Student: The target is an inosine/xanthosine triphosphatase from Sulfolobaceae, and the design is a 63-residue minibinder.

Target sequence: MLTLYLGSLSKLKYEAAQEVLSEYNVKAKVIPYKVDSGVPLTPLQDETYIGAKNRAYALMGEINDENSAYVGLESGLVNRYNTLFEETVCVILYKGKEYVSYSSGIKIPDHIIFAISKGRKHYEILNEIGKEKSVNPKDTWGIYTNFRLTRKIELKEAFRNALINLITDNNLA

Starting binder: MTEKEEIEALVKKLKKEGTNTVAWIVKEDGEEEVLIIDDEGAKYYDLETAIKVLKKKLKEAKK

This is the structural model for those sequences.
Amino acid sequence: MLTLYLGSLSKLKYEAAQEVLSEYNVKAKVIPYKVDSGVPLTPLQDETYIGAKNRAYALMGEINDENSAYVGLESGLVNRYNTLFEETVCVILYKGKEYVSYSSGIKIPDHIIFAISKGRKHYEILNEIGKEKSVNPKDTWGIYTNFRLTRKIELKEAFRNALINLITDNNLA
Amino acid sequence: MTEKEEIEALVKKLKKEGTNTVAWIVKEDGEEEVLIIDDEGAKYYDLETAIKVLKKKLKEAKK
């Protein structure tokens, strides 16, 4: 049985990882572990990958078990096609190799992009919307899509893609 | 004693008894939960249930 250390105490990230592992019939124990990302609360561009990577490497340095996997998940904003998207990056370290992938990107609604352009922090804007609409302010994709998608789906996409690379490379499921 | 203080006290007692049980109070979206990790794995509980679980583990550890 694979032990998978998750570089976050977030219940949402834990659930996303467990659901994907179940969907792909990977027998694994997921252990949340507190680590620092070393990047801003709302990473931009490469900072998202750096945050995910920092989480995974911090786990590996703390645990140092060659038979375990070390997972970093980080969500962030990326400028593409002259607009702003949100995606999640996943880094998995396993047996000395790095497996990197990411979710699809959802375009940030124009009114949020406008508020950011006026100097407001992304999390402040989402907190305001969450309060006004009585919805979870942490569910970014939910807010962007009127809950046609969710933050859990975003996290699952990123983890799934990196896990599939790991499974394929190691013939694990 | 608050529920959070009781959880911290129970975790200290479990450590003193030689168990490898750890617990973290985790706040997500304004709601607090307790992540408990032991040899069986990881699970999230509300504060009240976490106290019951930790008390049971402590009772078993003292046997």
């Amino acid at each position: 049985m694979l032990t998978l250390y998750l570089g976050s105490l977030s219940k949402l990230k834990y659930e996303a990882a467990q659901e994907v592992l179940s969907e792909y019939n990977v027998k694994a124990k997921v252990i949340p572990y507190k680590v620092d990302s070393g990047v801003p609360l709302t990473p931009l561009q490469d900072e998202t990958y750096i945050g995910a990577k920092n989480r995974a490497y911090a786990l590996m340095g703390e645990i140092n078990d060659e038979n375990s996997a070390y997972v970093g998940l980080e969500s962030g904003l990326v400028n593409r096609y002259n607009t702003l998207f949100e995606e999640t990056v996943c880094v998995i370290l396993y047996k000395g190799k790095e497996y990197v992938s990411y979710s699809s990107g959802i375009k940030i609604p124009d009114h949020i992009i406008f508020a950011i352009s006026k100097g407001r922090k992304h999390y402040e804007i989402l907190n305001e919307i969450g309060k006004e609409k009585s919805v979870n302010p942490k569910d970014t994709w939910g807010i962007y899509t009127n809950f046609r998608l969710t933050r859990k789906i975003e996290l699952k996409e990123a983890f799934r893609n990196a896990l599939i690379n790991l499974i394929t490379d190691n013939n694990l499921a | 004693m608050t529920e959070k203080e009781e959880i911290e006290a129970l975790v200290k007692k479990l450590k003193k008894e030689g168990t490898n049980t750890v617990a973290w109070i985790v706040k997500e979206d304004g709601e607090e939960e307790v992540l408990i990790i032991d040899d069986e794995g990881a699970k999230y509980y509300d504060l009240e249930t976490a106290i019951k679980v930790l008390k049971k583990k402590l009772k078993e550890a003292k046997k």

Where is the site?

Tutor: It takes in the target's L9 to Y14, a strand around P32, and a loop at N136. The binder meets it with three strands and their loops. Every structure and outcome here is computed, with no binder made or tested.

Student: Would you expect E to R at position 28, with D to E at 29, to help the binder engage?

Tutor: No, it should greatly hinder engagement. Binder E28 hydrogen-bonds to the target's S10 and K11 backbone, while binder D29 rests against target N136. The mutant has no reliable pose, and neither change can be singled out.

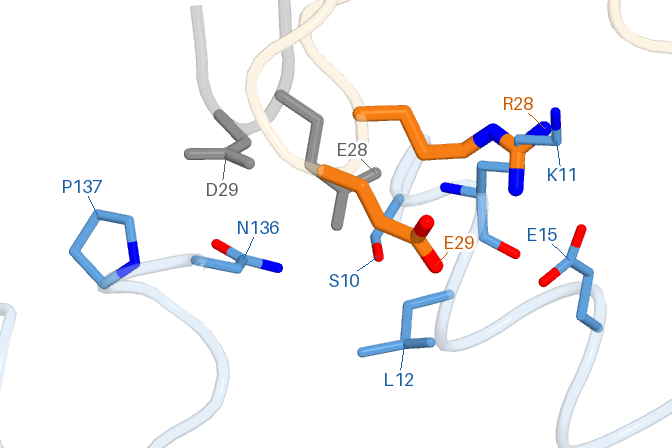
Binder R28 and E29, overlaid on the reference pose near target S10, K11 and N136, with old side chains gray, new ones orange and target residues blue. Here and below, any dashes link polar atoms that lie close in one sampled model; the text goes by what most predictions agree on, which may be fewer bonds.

Student: Might E to R at position 33, with D to G at 39, bind more poorly?

Tutor: Yes, far poorer binding is expected. Binder E33 forms a salt bridge with target K11, and binder D39 makes a backbone hydrogen bond to target K29. Placement becomes uncertain. Arginine may repel K11, though glycine could also contribute.

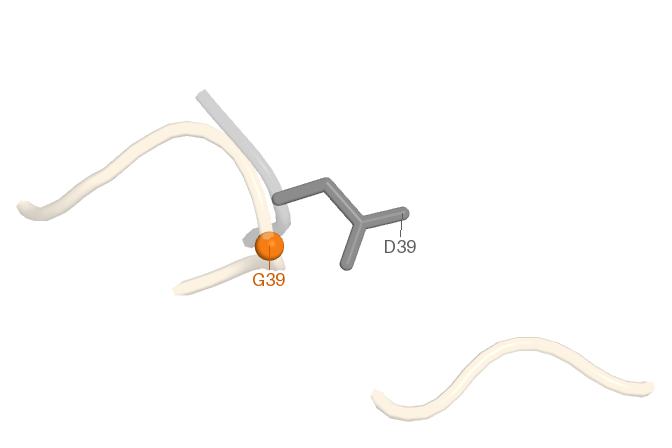
D to G at binder position 39, overlaid on the reference pose, with no target residue close enough to draw.

Student: How does Y to Q at position 44 alter the interaction?

Tutor: It is predicted to be greatly diminished. Binder Y44, on the third strand, hydrogen-bonds to the backbone of target L9 and S10 and lies against K11 and Y14. Glutamine, which yields no dependable pose, probably lacks the ring and reach to do both.

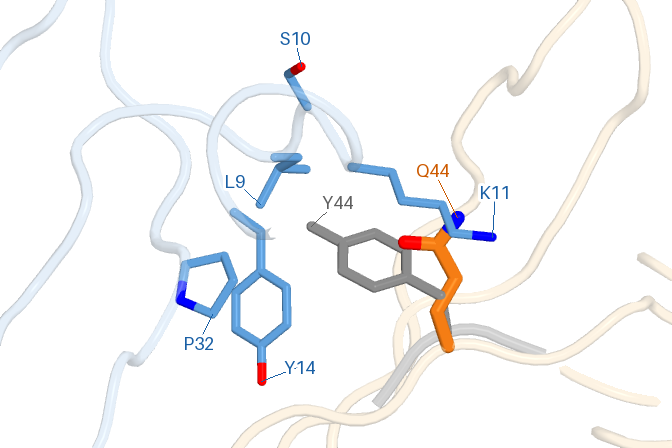
Y to Q at binder position 44, overlaid on the reference pose near target L9, S10, K11 and Y14.

Student: True or false: D to E at position 39 would favor binding.

Tutor: False; predicted binding is about the same. This loop residue keeps its bond to target K29, presumably because it uses the backbone. The starting design remains the reference.

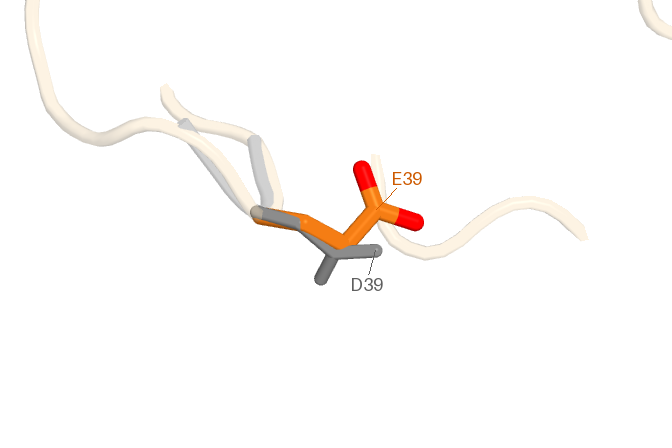
D to E at binder position 39, with no target residue near enough to show.

Student: What do E to P at position 33 and I to V at 37 do to affinity?

Tutor: Predicted affinity falls sharply, and the pose is unresolved. Proline cannot form the salt bridge to target K11 and may distort the binder's second strand. Valine shortens the side chain touching target I31 and P32. Their effects cannot be separated.

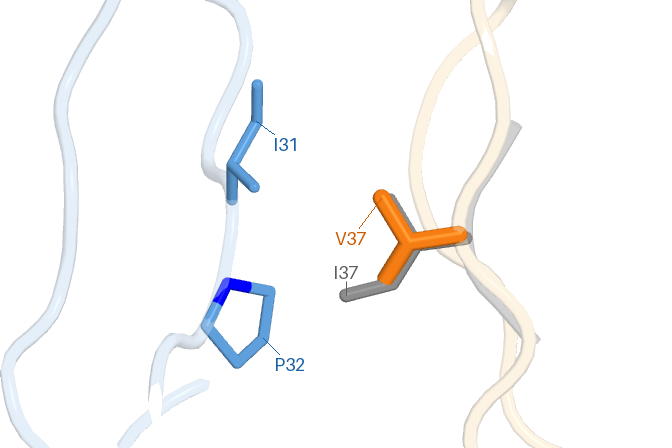
I to V at binder position 37, beside target I31 and P32.

Student: Would E to A at position 28 help engagement?

Tutor: No, it should hinder it, leaving no trustworthy pose. Alanine removes the carboxylate that bonds to target S10 and the K11 backbone, suggesting that those bonds help anchor the binder's first strand.

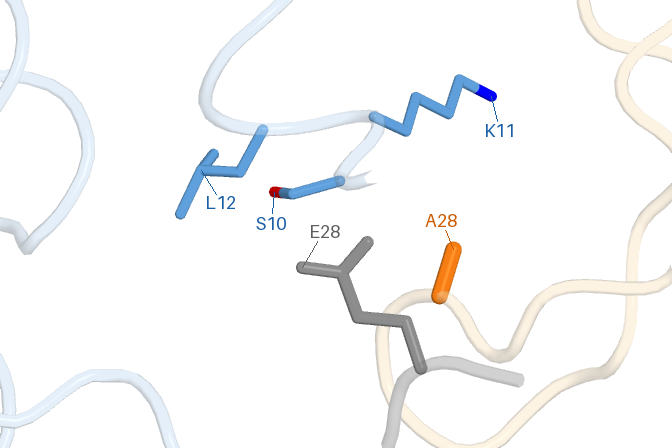
E to A at binder position 28, beside target S10, K11 and L12.

Student: Might L to I at position 35 weaken binding?

Tutor: Yes, poorer binding is expected, with an uncertain pose. Binder L35, on the second strand, nestles against target L9 and P32. Isoleucine is similarly hydrophobic but branches nearer the backbone, so shape probably matters.

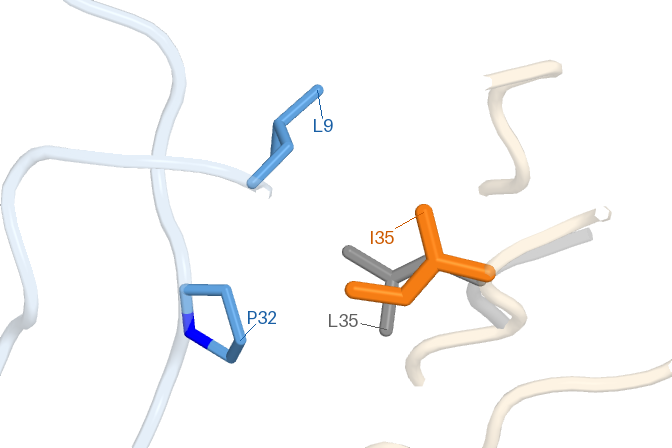
L to I at binder position 35, beside target L9 and P32.

Student: How does L to N at position 35 alter the interaction?

Tutor: It should be greatly diminished, with no clear placement. Asparagine branches like leucine, but its polar amide seems ill suited to target L9 and P32. The position appears to need both leucine's shape and its nonpolar surface.

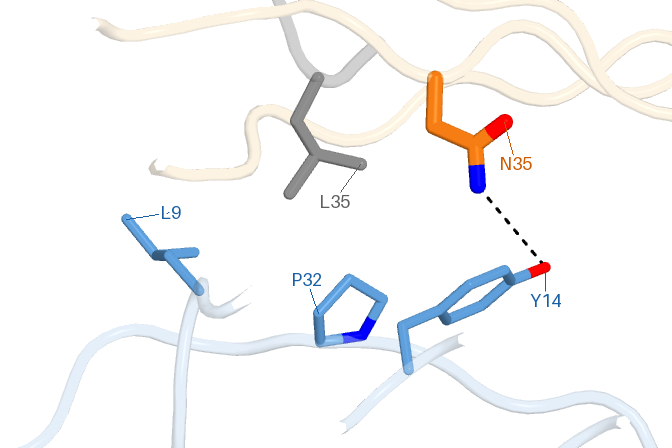
L to N at binder position 35, beside target L9, Y14 and P32.

Student: True or false: E to Y at position 28, with D to Y at 29, would favor binding.

Tutor: False; it is predicted to disfavor binding strongly. Bulky rings replace the acids meeting target S10, K11 and N136, and no convincing pose emerges. Crowding or lost hydrogen bonds at either position could be responsible.

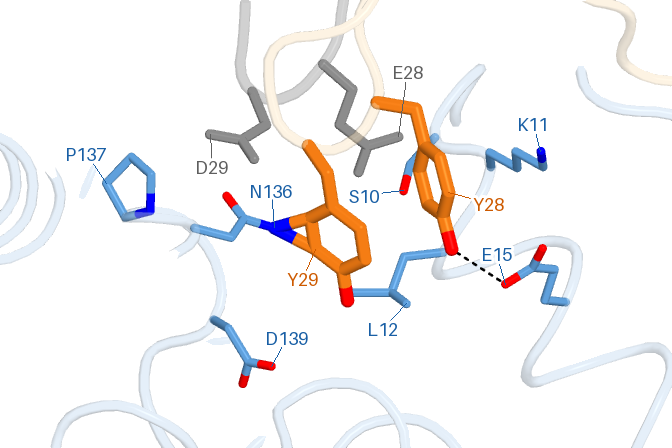
Tyrosines at binder positions 28 and 29, near target S10, K11 and N136.

Student: What does E to Q at position 28 do to affinity?

Tutor: Predicted affinity decreases, and the pose is doubtful. Glutamine keeps the size but loses the charge. A carboxylate likely accepts hydrogen bonds from target S10 and the K11 backbone more strongly than an amide does.

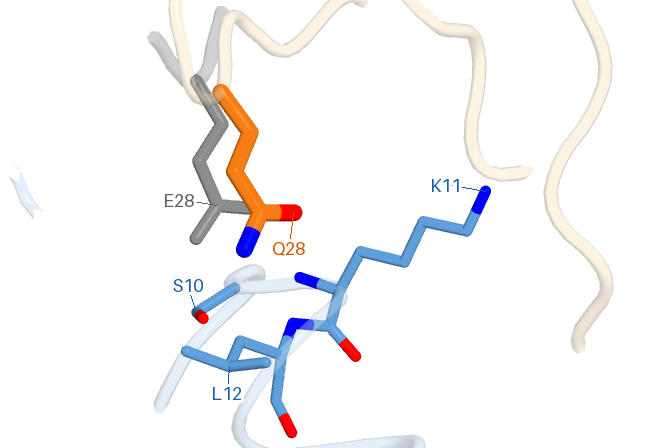
E to Q at binder position 28, overlaid on the reference pose near target S10, K11 and L12.

Student: Would you expect E to D at position 28 to help?

Tutor: No, predicted engagement is essentially unchanged. Aspartate keeps the bonds to target S10 and K11, sits against S10, and also bonds to the L12 backbone. Charge seems more important than length here. The reference keeps E28.

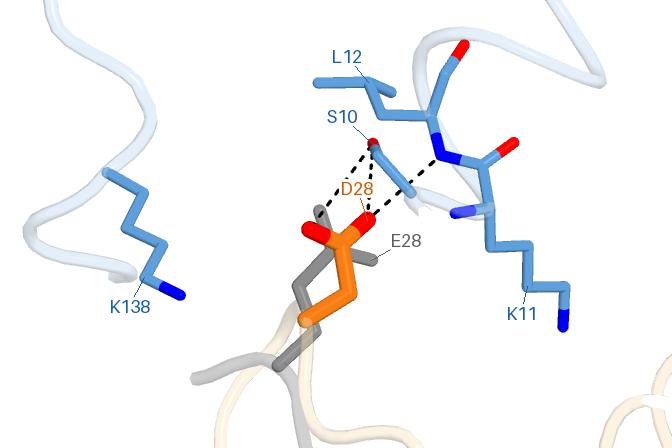
E to D at binder position 28, beside target S10, K11 and L12.

Student: Might E to Y at position 33 bind more poorly?

Tutor: Yes, far poorer binding is expected, without a reliable pose. Tyrosine cannot replace the salt bridge to target K11. Since this change comes alone, it is clearer evidence that the position needs an acid.

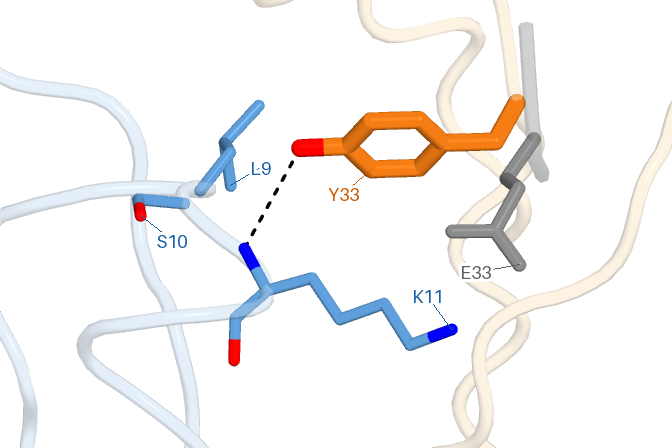
E to Y at binder position 33, beside target L9, S10 and K11.

Student: How do E to H at position 28 and I to K at 37 alter the interaction?

Tutor: It should be greatly diminished, and placement is unclear. Histidine removes the acid facing target S10 and K11, while lysine brings charge beside target I31 and P32. Losing that acid fits the earlier declines, but this pair cannot isolate it.

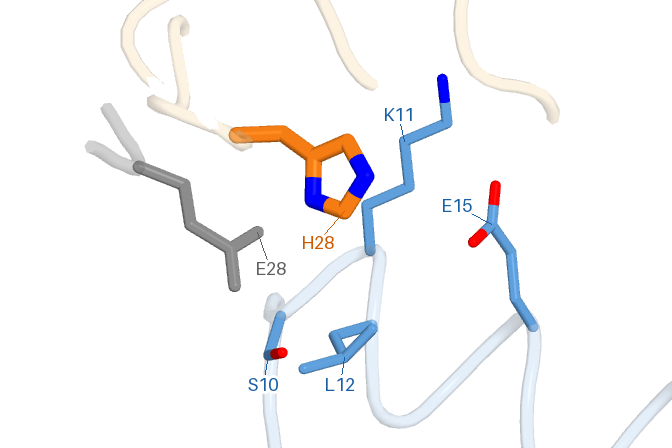
E to H at binder position 28, beside target S10, K11 and L12.

Student: True or false: D to G at position 29 would favor binding.

Tutor: True, as predicted. Aspartate rests against target N136, whereas glycine only grazes N136, P137 and K138. The contacts do not explain the gain; perhaps glycine lets the binder's loop turn more easily. This mutant becomes the reference.

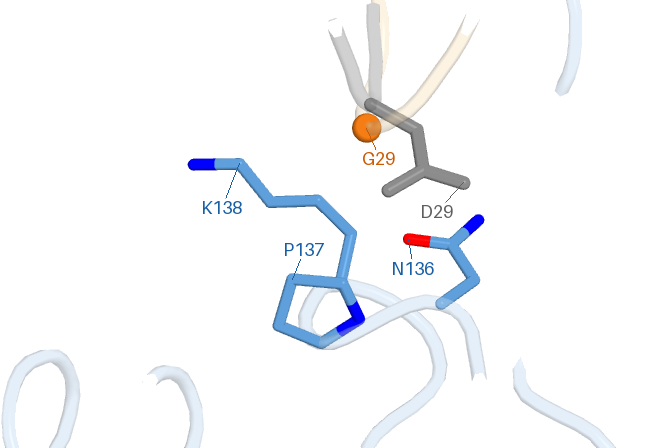
D to G at binder position 29, near target N136, P137 and K138.

Student: With G29 in place, what does Y to Q at position 44 do to affinity?

Tutor: Predicted affinity again drops sharply, with no dependable pose. The altered loop apparently cannot compensate for losing tyrosine's bonds to target L9 and S10 and its packing against K11 and Y14.

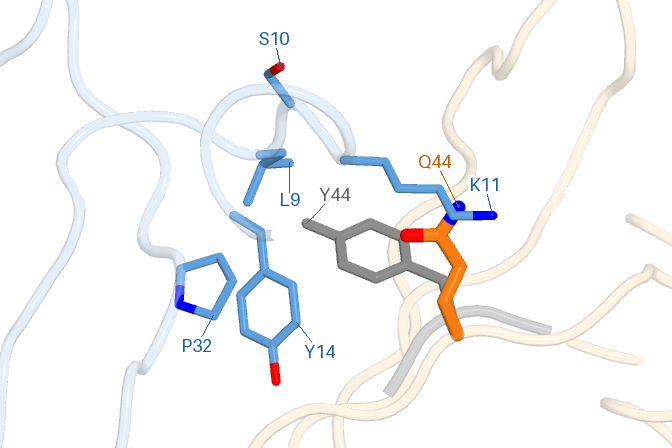
Y to Q at binder position 44, overlaid on the reference pose beside target L9, S10, K11 and Y14.

Student: Would E to D at position 33 help engagement?

Tutor: Yes, it should help. Aspartate preserves the packing and salt bridge with target K11. Binder Y44 gains contact with target P32, while binder L35 leaves target L9 and binder D39 loses its bond to target K29. The shorter acid may seat the binder a little differently. The reference now carries G29 and D33.

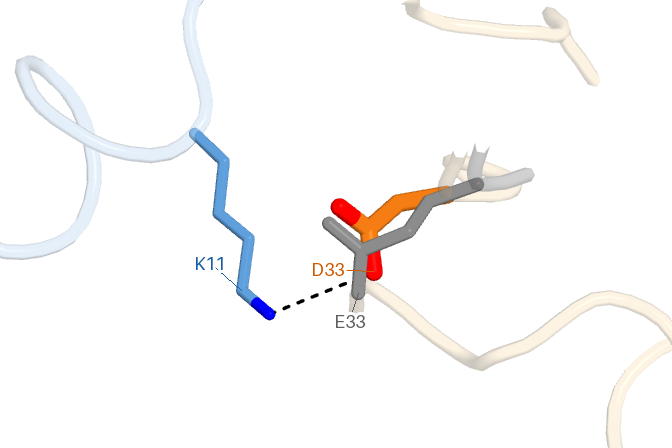
E to D at binder position 33, beside target K11.

Student: Might I to K at position 37, alone, bind more poorly?

Tutor: No; predicted binding is similar. Packing against target I31 and P32 gives way to a hydrogen bond with the P32 backbone, apparently an even trade. The reference keeps I37.

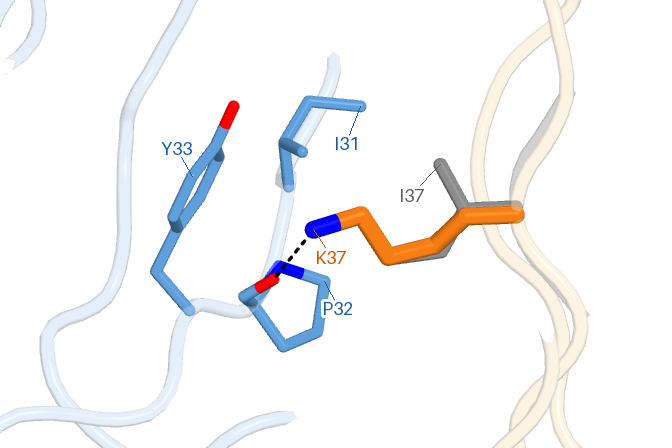
I to K at binder position 37, beside target I31, P32 and Y33.

Student: How does Y to H at position 44 alter the interaction?

Tutor: It is predicted to be greatly diminished, with an unresolved pose. Histidine's smaller ring probably cannot reach the backbone of target L9 and S10 while covering K11, Y14 and P32. Aromatic character alone seems insufficient.

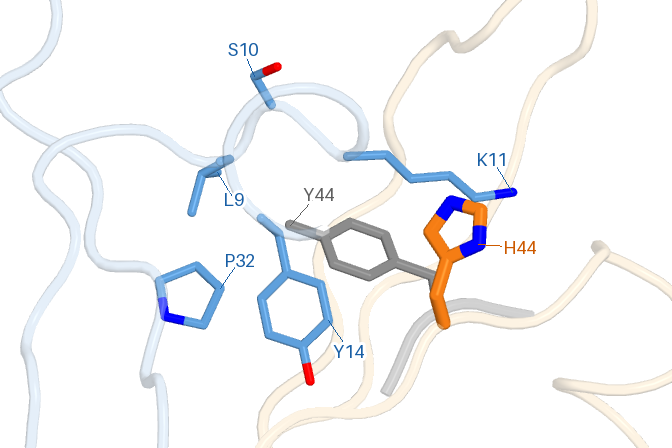
Y to H at binder position 44, overlaid on the reference pose near target L9, S10, K11, Y14 and P32.

Student: True or false: W to Q at position 24, with I to K at 37, would favor binding.

Tutor: True, by prediction, and both are kept. Glutamine, on the first strand, touches target L9 as tryptophan does, and lysine again trades packing for the P32 backbone bond. Binder A42 shifts from target P32 to I31, and binder Y44 loses its bond to target S10. Lysine alone makes little difference, which points to glutamine or the combination, though the contacts give no clear reason.

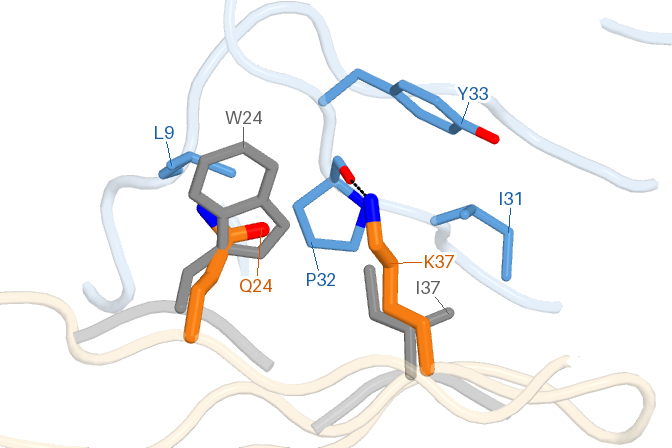
W to Q at binder position 24 and I to K at 37, near target L9, I31 and P32.

Student: Which design is best overall?

Tutor: That last mutant, with Q24, G29, D33 and K37. It has a confidently modelled interface and is predicted to bind far better than the start.

Final binder: MTEKEEIEALVKKLKKEGTNTVAQIVKEGGEEDVLIKDDEGAKYYDLETAIKVLKKKLKEAKK

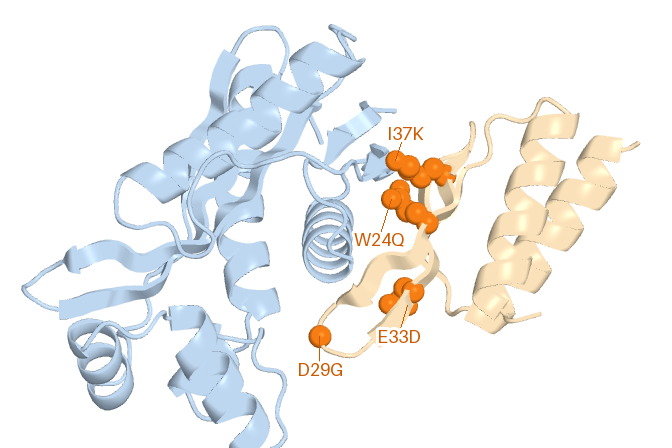
The final complex, with the target pale blue, the binder pale orange and side chains that differ from the start as orange spheres.

Student: What does this target want from a binder?

Tutor: The predictions favor an acid of either length at binder position 28, for target S10 and the backbone after it, and another at 33, preferably aspartate, for target K11. They favor leucine at 35 against target P32, and tyrosine at 44, bonding to the target's L9 backbone and packing against K11, Y14 and P32.

Glycine suits 29, and glutamine at 24 does well alongside lysine at 37. Binder V26 against target L9 and the backbone bond from binder A42 to target Y14 persist, though neither position is varied. The predictions argue against removing either acid, putting isoleucine or a polar amide at 35, or shrinking the tyrosine at 44.